# Editing a minibinder against a Flavobacteriaceae DinB family protein

Target, a DinB family protein from Flavobacteriaceae (possibly one domain of it): MDSVFNIWKTNRRLHLKYLKNYNVKQLNTIPLGFNNNLIWNIGHIIVAQQALLYKTAGLEGYISDTMFNTYKPGTKPNREIQQEEIDELKILLLALVELTKVDYQNNLFSNFKPFKIETGFKLNTIEDAILFNNYHEAMHYGIIKSITNLI

Starting design, an 82-residue minibinder: MEEEKRALIEAFEALLRIPESLEKRPGFRESYILLLSVVLAAGLAFLQKYPEYRSDPEFRREMEEGREELERLLEEEEERER

The site centres on the target's helical stretch from Glu84 to Val102, where Ile91, Leu92, Leu94 and Ala95 offer nonpolar surface among charged residues. The target's Lys9, Arg13, Leu16 and Lys20 lie alongside, and Ser64 sits in a nearby loop. The binder meets this surface with helices 3 and 5, plus Arg54 from helix 4.

Every structure and binding outcome here comes from computation, not measurement. Each trial edits the parent, meaning the best design so far.

## Trial 1: Leu40Phe and Glu71Asn

The predicted interface with Leu40Phe and Glu71Asn is far worse than the parent's. In the parent, Leu40 rests on target Ile91, while Glu71 touches target Leu16 and Leu94 and forms a salt bridge with Lys20. Phenylalanine may crowd the first spot, and asparagine gives up the charge pair, but the variant has no reliable pose to check this against.

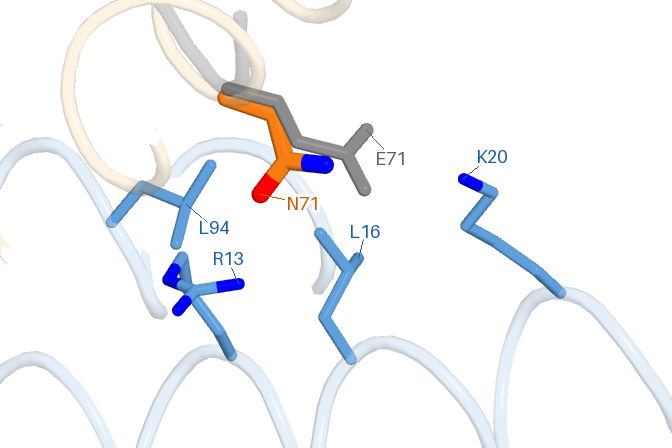
Glu71Asn laid onto the parent's pose near target Arg13, Leu16, Lys20 and Leu94, with the old side chain gray, the new one orange and target residues blue. Here and below, any dashes link polar atoms that lie close in one sampled model; some don't hold up in repeat predictions, and the text doesn't count them.

## Trial 2: Leu34Ile and Ser55Gly

With Leu34Ile and Ser55Gly, the binder is predicted to bind about as tightly as the parent, which stays. Isoleucine preserves the nonpolar contact with target Val102 from helix 3. Ser55 only grazes target Glu84, so glycine probably has little to lose.

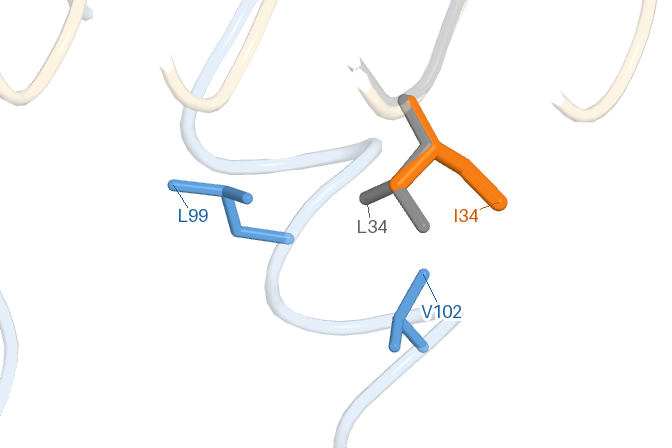
Leu34Ile beside target Leu99 and Val102.

## Trial 3: Leu44Ala and Glu71Leu

The expected effect of Leu44Ala and Glu71Leu on affinity is strongly detrimental. Leu44 spans target Glu88, Ile91 and Leu92, whereas alanine reaches only Leu92, probably leaving a gap. Leu71 lies against target Arg13, Leu16 and Leu94 but cannot pair with Lys20. The binder's Arg60 also loses its salt bridges to target Glu84 and Asp87.

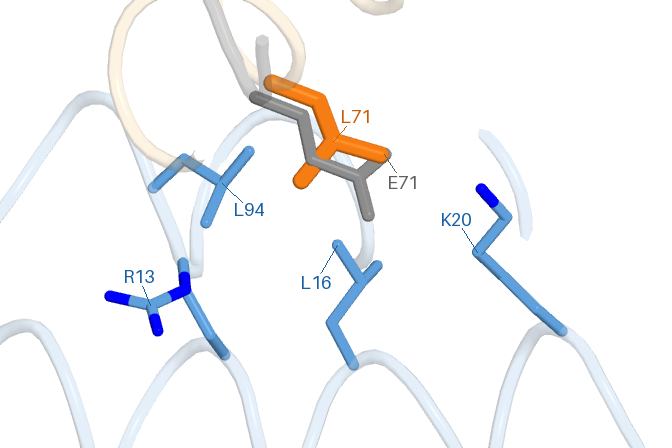
Glu71Leu among target Arg13, Leu16, Lys20 and Leu94.

## Trial 4: Leu70Met and Glu71Phe

Leu70Met and Glu71Phe give a predicted interface about equal to the parent's, and are not kept. The pose shifts: position 70 moves from target Leu94 and Ala95 to Ile91 and Leu94, and Phe71 meets target Asp87 and Lys90. New contacts, including a salt bridge from binder Glu30 to target Lys9, may offset losing the one to Lys20.

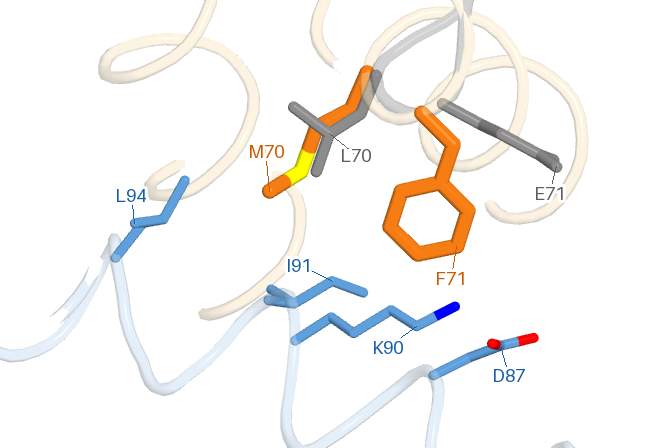
Glu71Phe and Leu70Met near target Asp87, Lys90, Ile91 and Leu94, with the parent laid onto the new pose.

## Trial 5: Glu71Ser and Glu75Leu

Carrying Glu71Ser and Glu75Leu, the binder is predicted to bind far more loosely, with no dependable pose. These helix 5 glutamates pair with target Lys20 and Arg13 respectively. Removing both plausibly leaves that positive patch poorly matched.

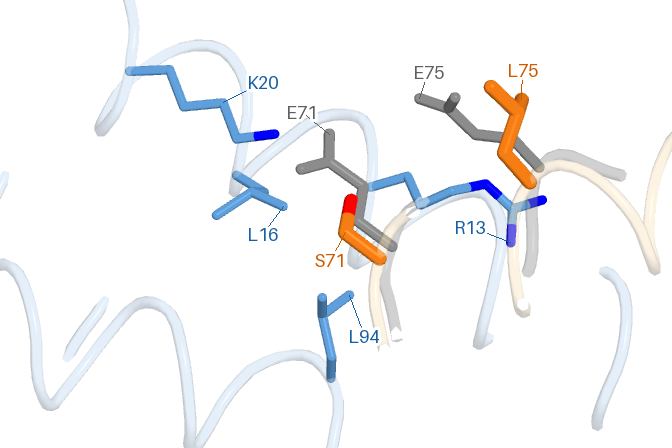
Glu71Ser and Glu75Leu near target Arg13, Leu16, Lys20 and Leu94.

## Trial 6: Ser37Lys, Arg54Lys and Glu78Trp

Ser37Lys, Arg54Lys and Glu78Trp are expected to lower affinity sharply. No trustworthy pose emerges, so the reasons are conjecture. Lysine may be too long where Ser37 meets target Ala95. Lys54 keeps the charge that pairs with target Glu88 but changes its geometry, and tryptophan replaces a glutamate that bonds to target Thr10 and Arg13.

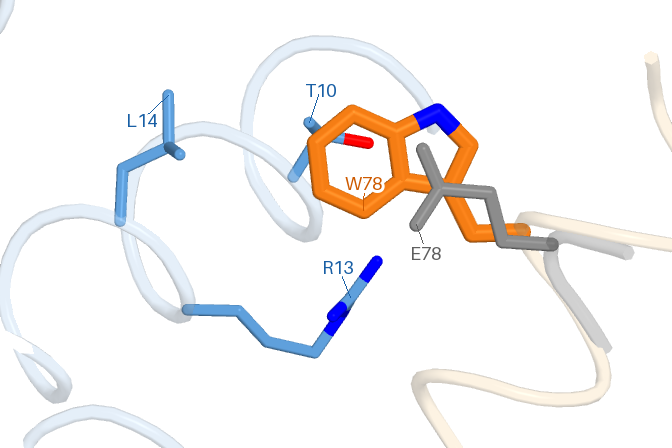
Glu78Trp laid onto the parent's pose beside target Thr10, Arg13 and Leu14.

## Trial 7: Leu44Val and Glu64Leu

The predicted interface with Leu44Val and Glu64Leu is better than the parent's, and both edits carry forward. Unlike alanine, valine still covers target Glu88, Ile91 and Leu92. Leu64 makes no lasting contact, but removes a negative charge near target Asp87, probably easing repulsion. The binder's Gln48 also gains a hydrogen bond to target Ser64 and a contact with Met67. Neither edit can be credited alone.

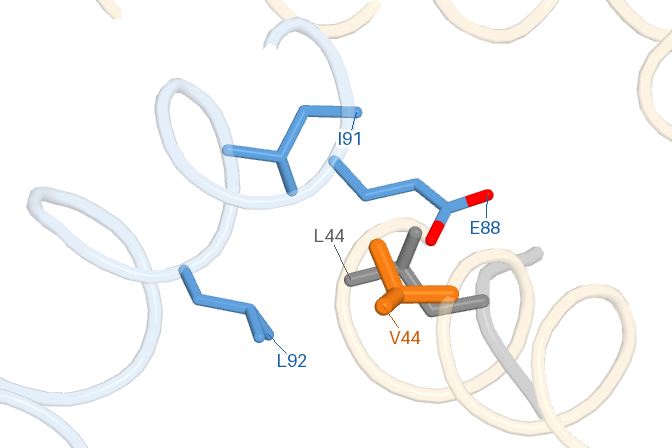
Leu44Val against target Glu88, Ile91 and Leu92.

## Trial 8: Ser37Lys, Arg54Glu and Arg67Asn

With Ser37Lys, Arg54Glu and Arg67Asn, predicted binding is much looser and the pose is uncertain. Glu54 would face target Glu84, Glu85 and Glu88 with a like charge, and Lys37 may again crowd target Ala95. Asparagine probably lacks Arg67's reach across target Lys90 and Ile91.

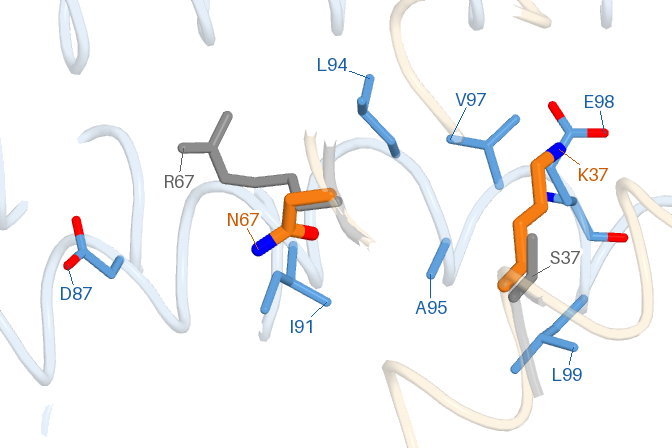
Arg67Asn and Ser37Lys laid onto the parent's pose near target Asp87, Ile91, Leu94, Ala95 and Leu99.

## Trial 9: Arg54Tyr and Glu75Gln

The modelled effect of Arg54Tyr and Glu75Gln on affinity is a large loss. Tyrosine trades the salt bridge with target Glu88 for a hydrogen bond, and Gln75 hydrogen-bonds to target Arg13. Both edits thus put neutral groups where opposite charges met, which may explain the result. The binder's Leu47, Gln48 and Met63 also lose contacts.

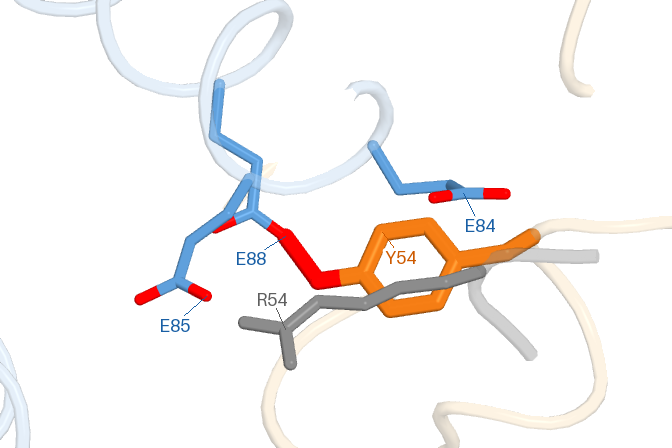
Arg54Tyr beside target Glu84, Glu85 and Glu88.

## Trial 10: Ser37Thr and Gln48Ala

Ser37Thr and Gln48Ala give a far poorer predicted interface than the parent's. Alanine loses Gln48's hydrogen bond to target Ser64 and its contact with Met67. Thr37 adds target Leu99 to its Ala95 contact, yet binder Leu70 comes away from target Leu94 and Ala95. The lost bond, the extra bulk or both could be responsible.

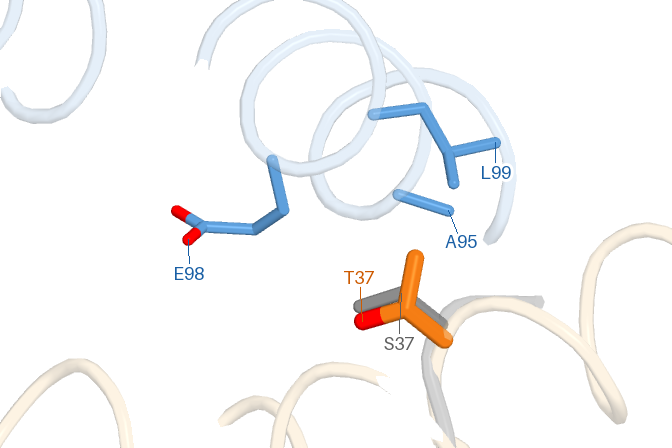
Ser37Thr near target Ala95, Glu98 and Leu99.

## Trial 11: Ala45Arg and Arg67Phe

With Ala45Arg and Arg67Phe, the binder is predicted to bind more tightly and becomes the new parent. Ala45 has no stable partner, whereas arginine reaches target Glu60 for a salt bridge. Arg67 touches target Lys90 and Ile91 but holds a positive charge close to Lys20 and Lys90. Phenylalanine keeps the contacts, drops the charge and adds target Leu16 and Leu94. Either edit could supply the gain.

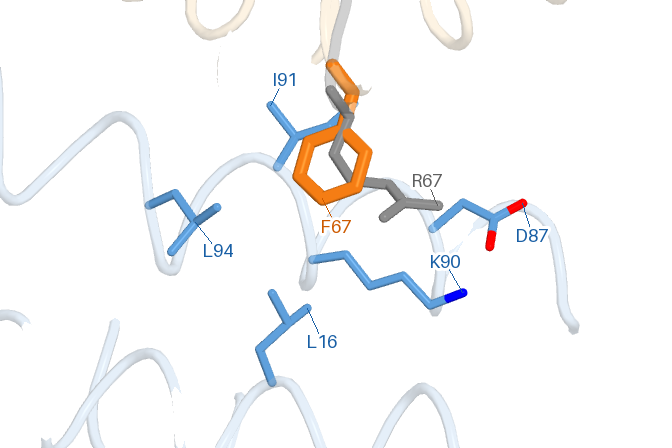
Arg67Phe among target Leu16, Asp87, Lys90, Ile91 and Leu94.

## Trial 12: Leu70Pro, Leu74Val and Glu78Lys

Leu70Pro, Leu74Val and Glu78Lys are expected to be very detrimental to affinity, and yield no reliable pose. Proline probably disrupts helix 5 where it meets target Leu94 and Ala95. Valine shortens a side chain lying on target Leu94 and Glu98, and Lys78 would repel target Arg13 instead of pairing with it.

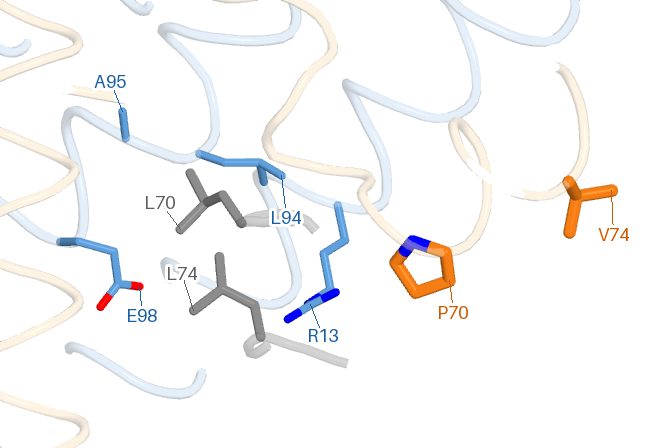
Leu74Val and Leu70Pro laid onto the parent's pose near target Arg13, Leu94, Ala95 and Glu98.

## Trial 13: Arg45Phe and Leu70Ile

The predicted interface with Arg45Phe and Leu70Ile falls far below the parent's. Phe45 settles against target Ile63 and Ser64, giving up the Glu60 salt bridge. Where Leu70 covers target Leu94 and Ala95, isoleucine only brushes Leu94, perhaps because branching near the backbone shortens its reach. The binder's Arg54 also loses its packing against target Glu84 and Glu85.

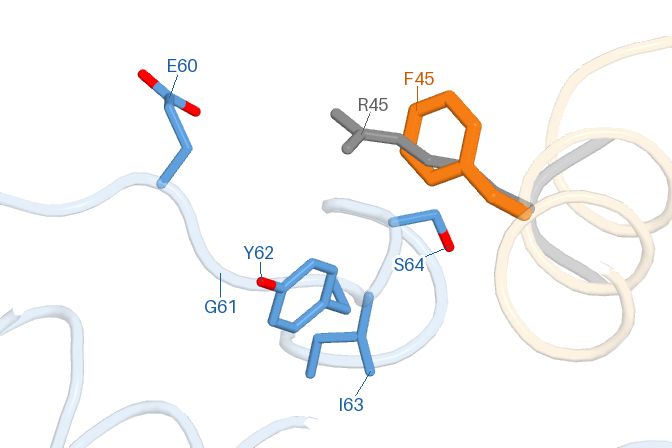
Arg45Phe beside the target's Glu60 to Ser64 stretch.

## Trial 14: Val38Arg, Ala41Val and Leu73Val

With Val38Arg, Ala41Val and Leu73Val, predicted binding is tighter, and all three edits are kept. Ala41 in helix 3 only skims target Leu92, Leu96 and Leu99, while valine sits against Leu96 and Leu99. Position 38 grazes target Leu99 either way, and position 73 has no consistent contact. Fuller nonpolar packing at 41 is the likeliest explanation, though it is not isolated.

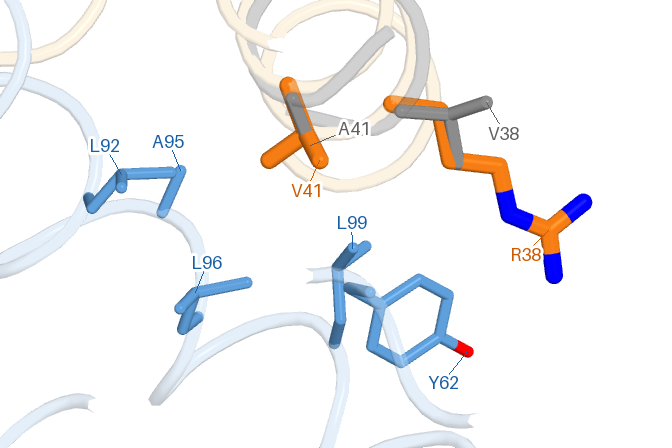
Ala41Val and Val38Arg near target Tyr62, Leu92, Ala95, Leu96 and Leu99.

## Trial 15: Val41Ala and Glu71Arg

The expected effect of Val41Ala and Glu71Arg on affinity is a steep drop, with no settled pose. Alanine would undo the packing against target Leu96 and Leu99. Earlier parents hold a pose with Ala41, however, which suggests that placing arginine beside target Lys20, in place of a salt bridge, adds to the loss.

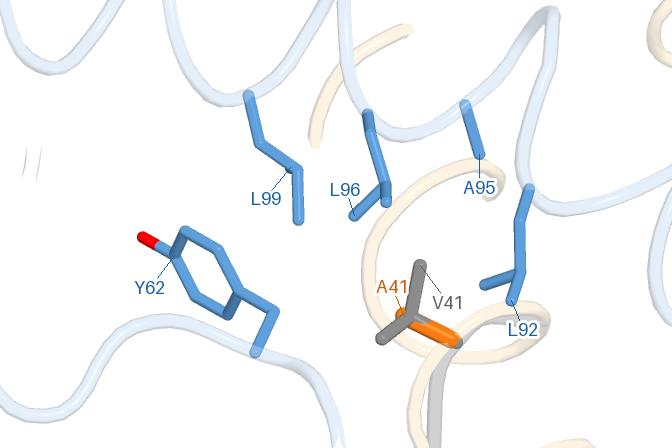
Val41Ala laid onto the parent's pose near target Tyr62, Leu92, Ala95, Leu96 and Leu99.

## Trial 16: Leu34Tyr, Glu71Ile and Leu74Met

Leu34Tyr, Glu71Ile and Leu74Met leave the predicted interface about level with the parent's, and are not kept. Tyr34 retains target Val102 and adds Leu99, while Met74 preserves the contacts with target Leu94 and Glu98. Ile71 merely grazes target Lys20 and Leu94. As in trial 4, the Lys20 salt bridge appears dispensable, perhaps because other contacts compensate.

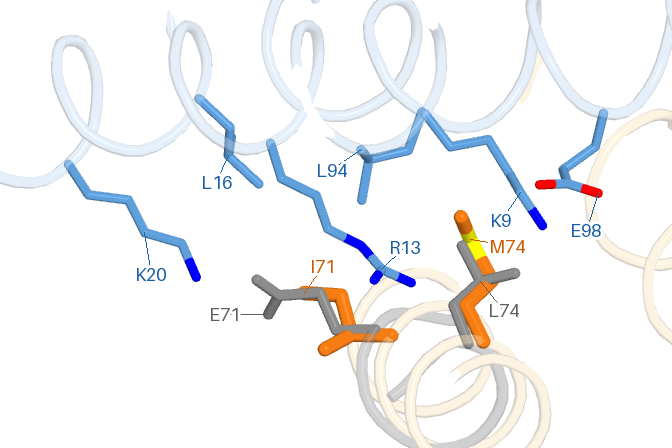
Leu74Met and Glu71Ile near target Lys9, Arg13, Leu16, Lys20, Leu94 and Glu98.

## The best design

The best design comes from trial 14 and carries Val38Arg, Ala41Val, Leu44Val, Ala45Arg, Glu64Leu, Arg67Phe and Leu73Val. Its predicted interface is confidently modelled and far better than the starting one.

Final sequence: MEEEKRALIEAFEALLRIPESLEKRPGFRESYILLLSRVLVAGVRFLQKYPEYRSDPEFRREMLEGFEELERVLEEEEERER

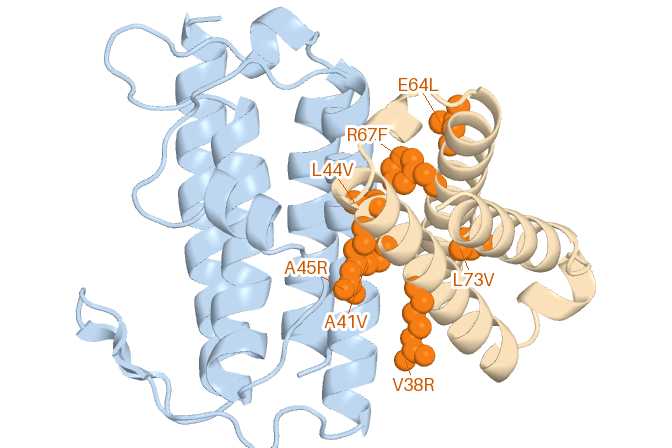
The final complex, with the target pale blue, the binder pale orange and side chains that differ from the start as orange spheres.

## What this target wants

Because edits come in groups, single-position preferences are inferences. The predictions favor a nonpolar core over the target's Ile91 to Leu99 stretch. From helix 3, that means Leu40 and valines at 41 and 44, with a small serine at 37 facing target Ala95. From helix 5, it means phenylalanine at 67 and leucine at 70 and 74, where methionine also appears tolerable. Position 34 accepts leucine, isoleucine or tyrosine against target Val102.

Around the core, the predictions favor complementary polar groups: Arg54 at the target's Glu84, Glu85 and Glu88, Gln48 at target Ser64, and Glu78 at target Arg13. Glu71 suits target Lys20 but is not essential. Arginine is favored at 45, although in the final model it rests on target Tyr62 without the Glu60 salt bridge.

The predictions argue against larger residues at 37, alanine at 44 or 48, proline or isoleucine at 70, and replacing Arg54. They also disfavor like charges: acids facing the target's Glu84 to Glu88 patch, and bases facing its Arg13, Lys20 or Lys90.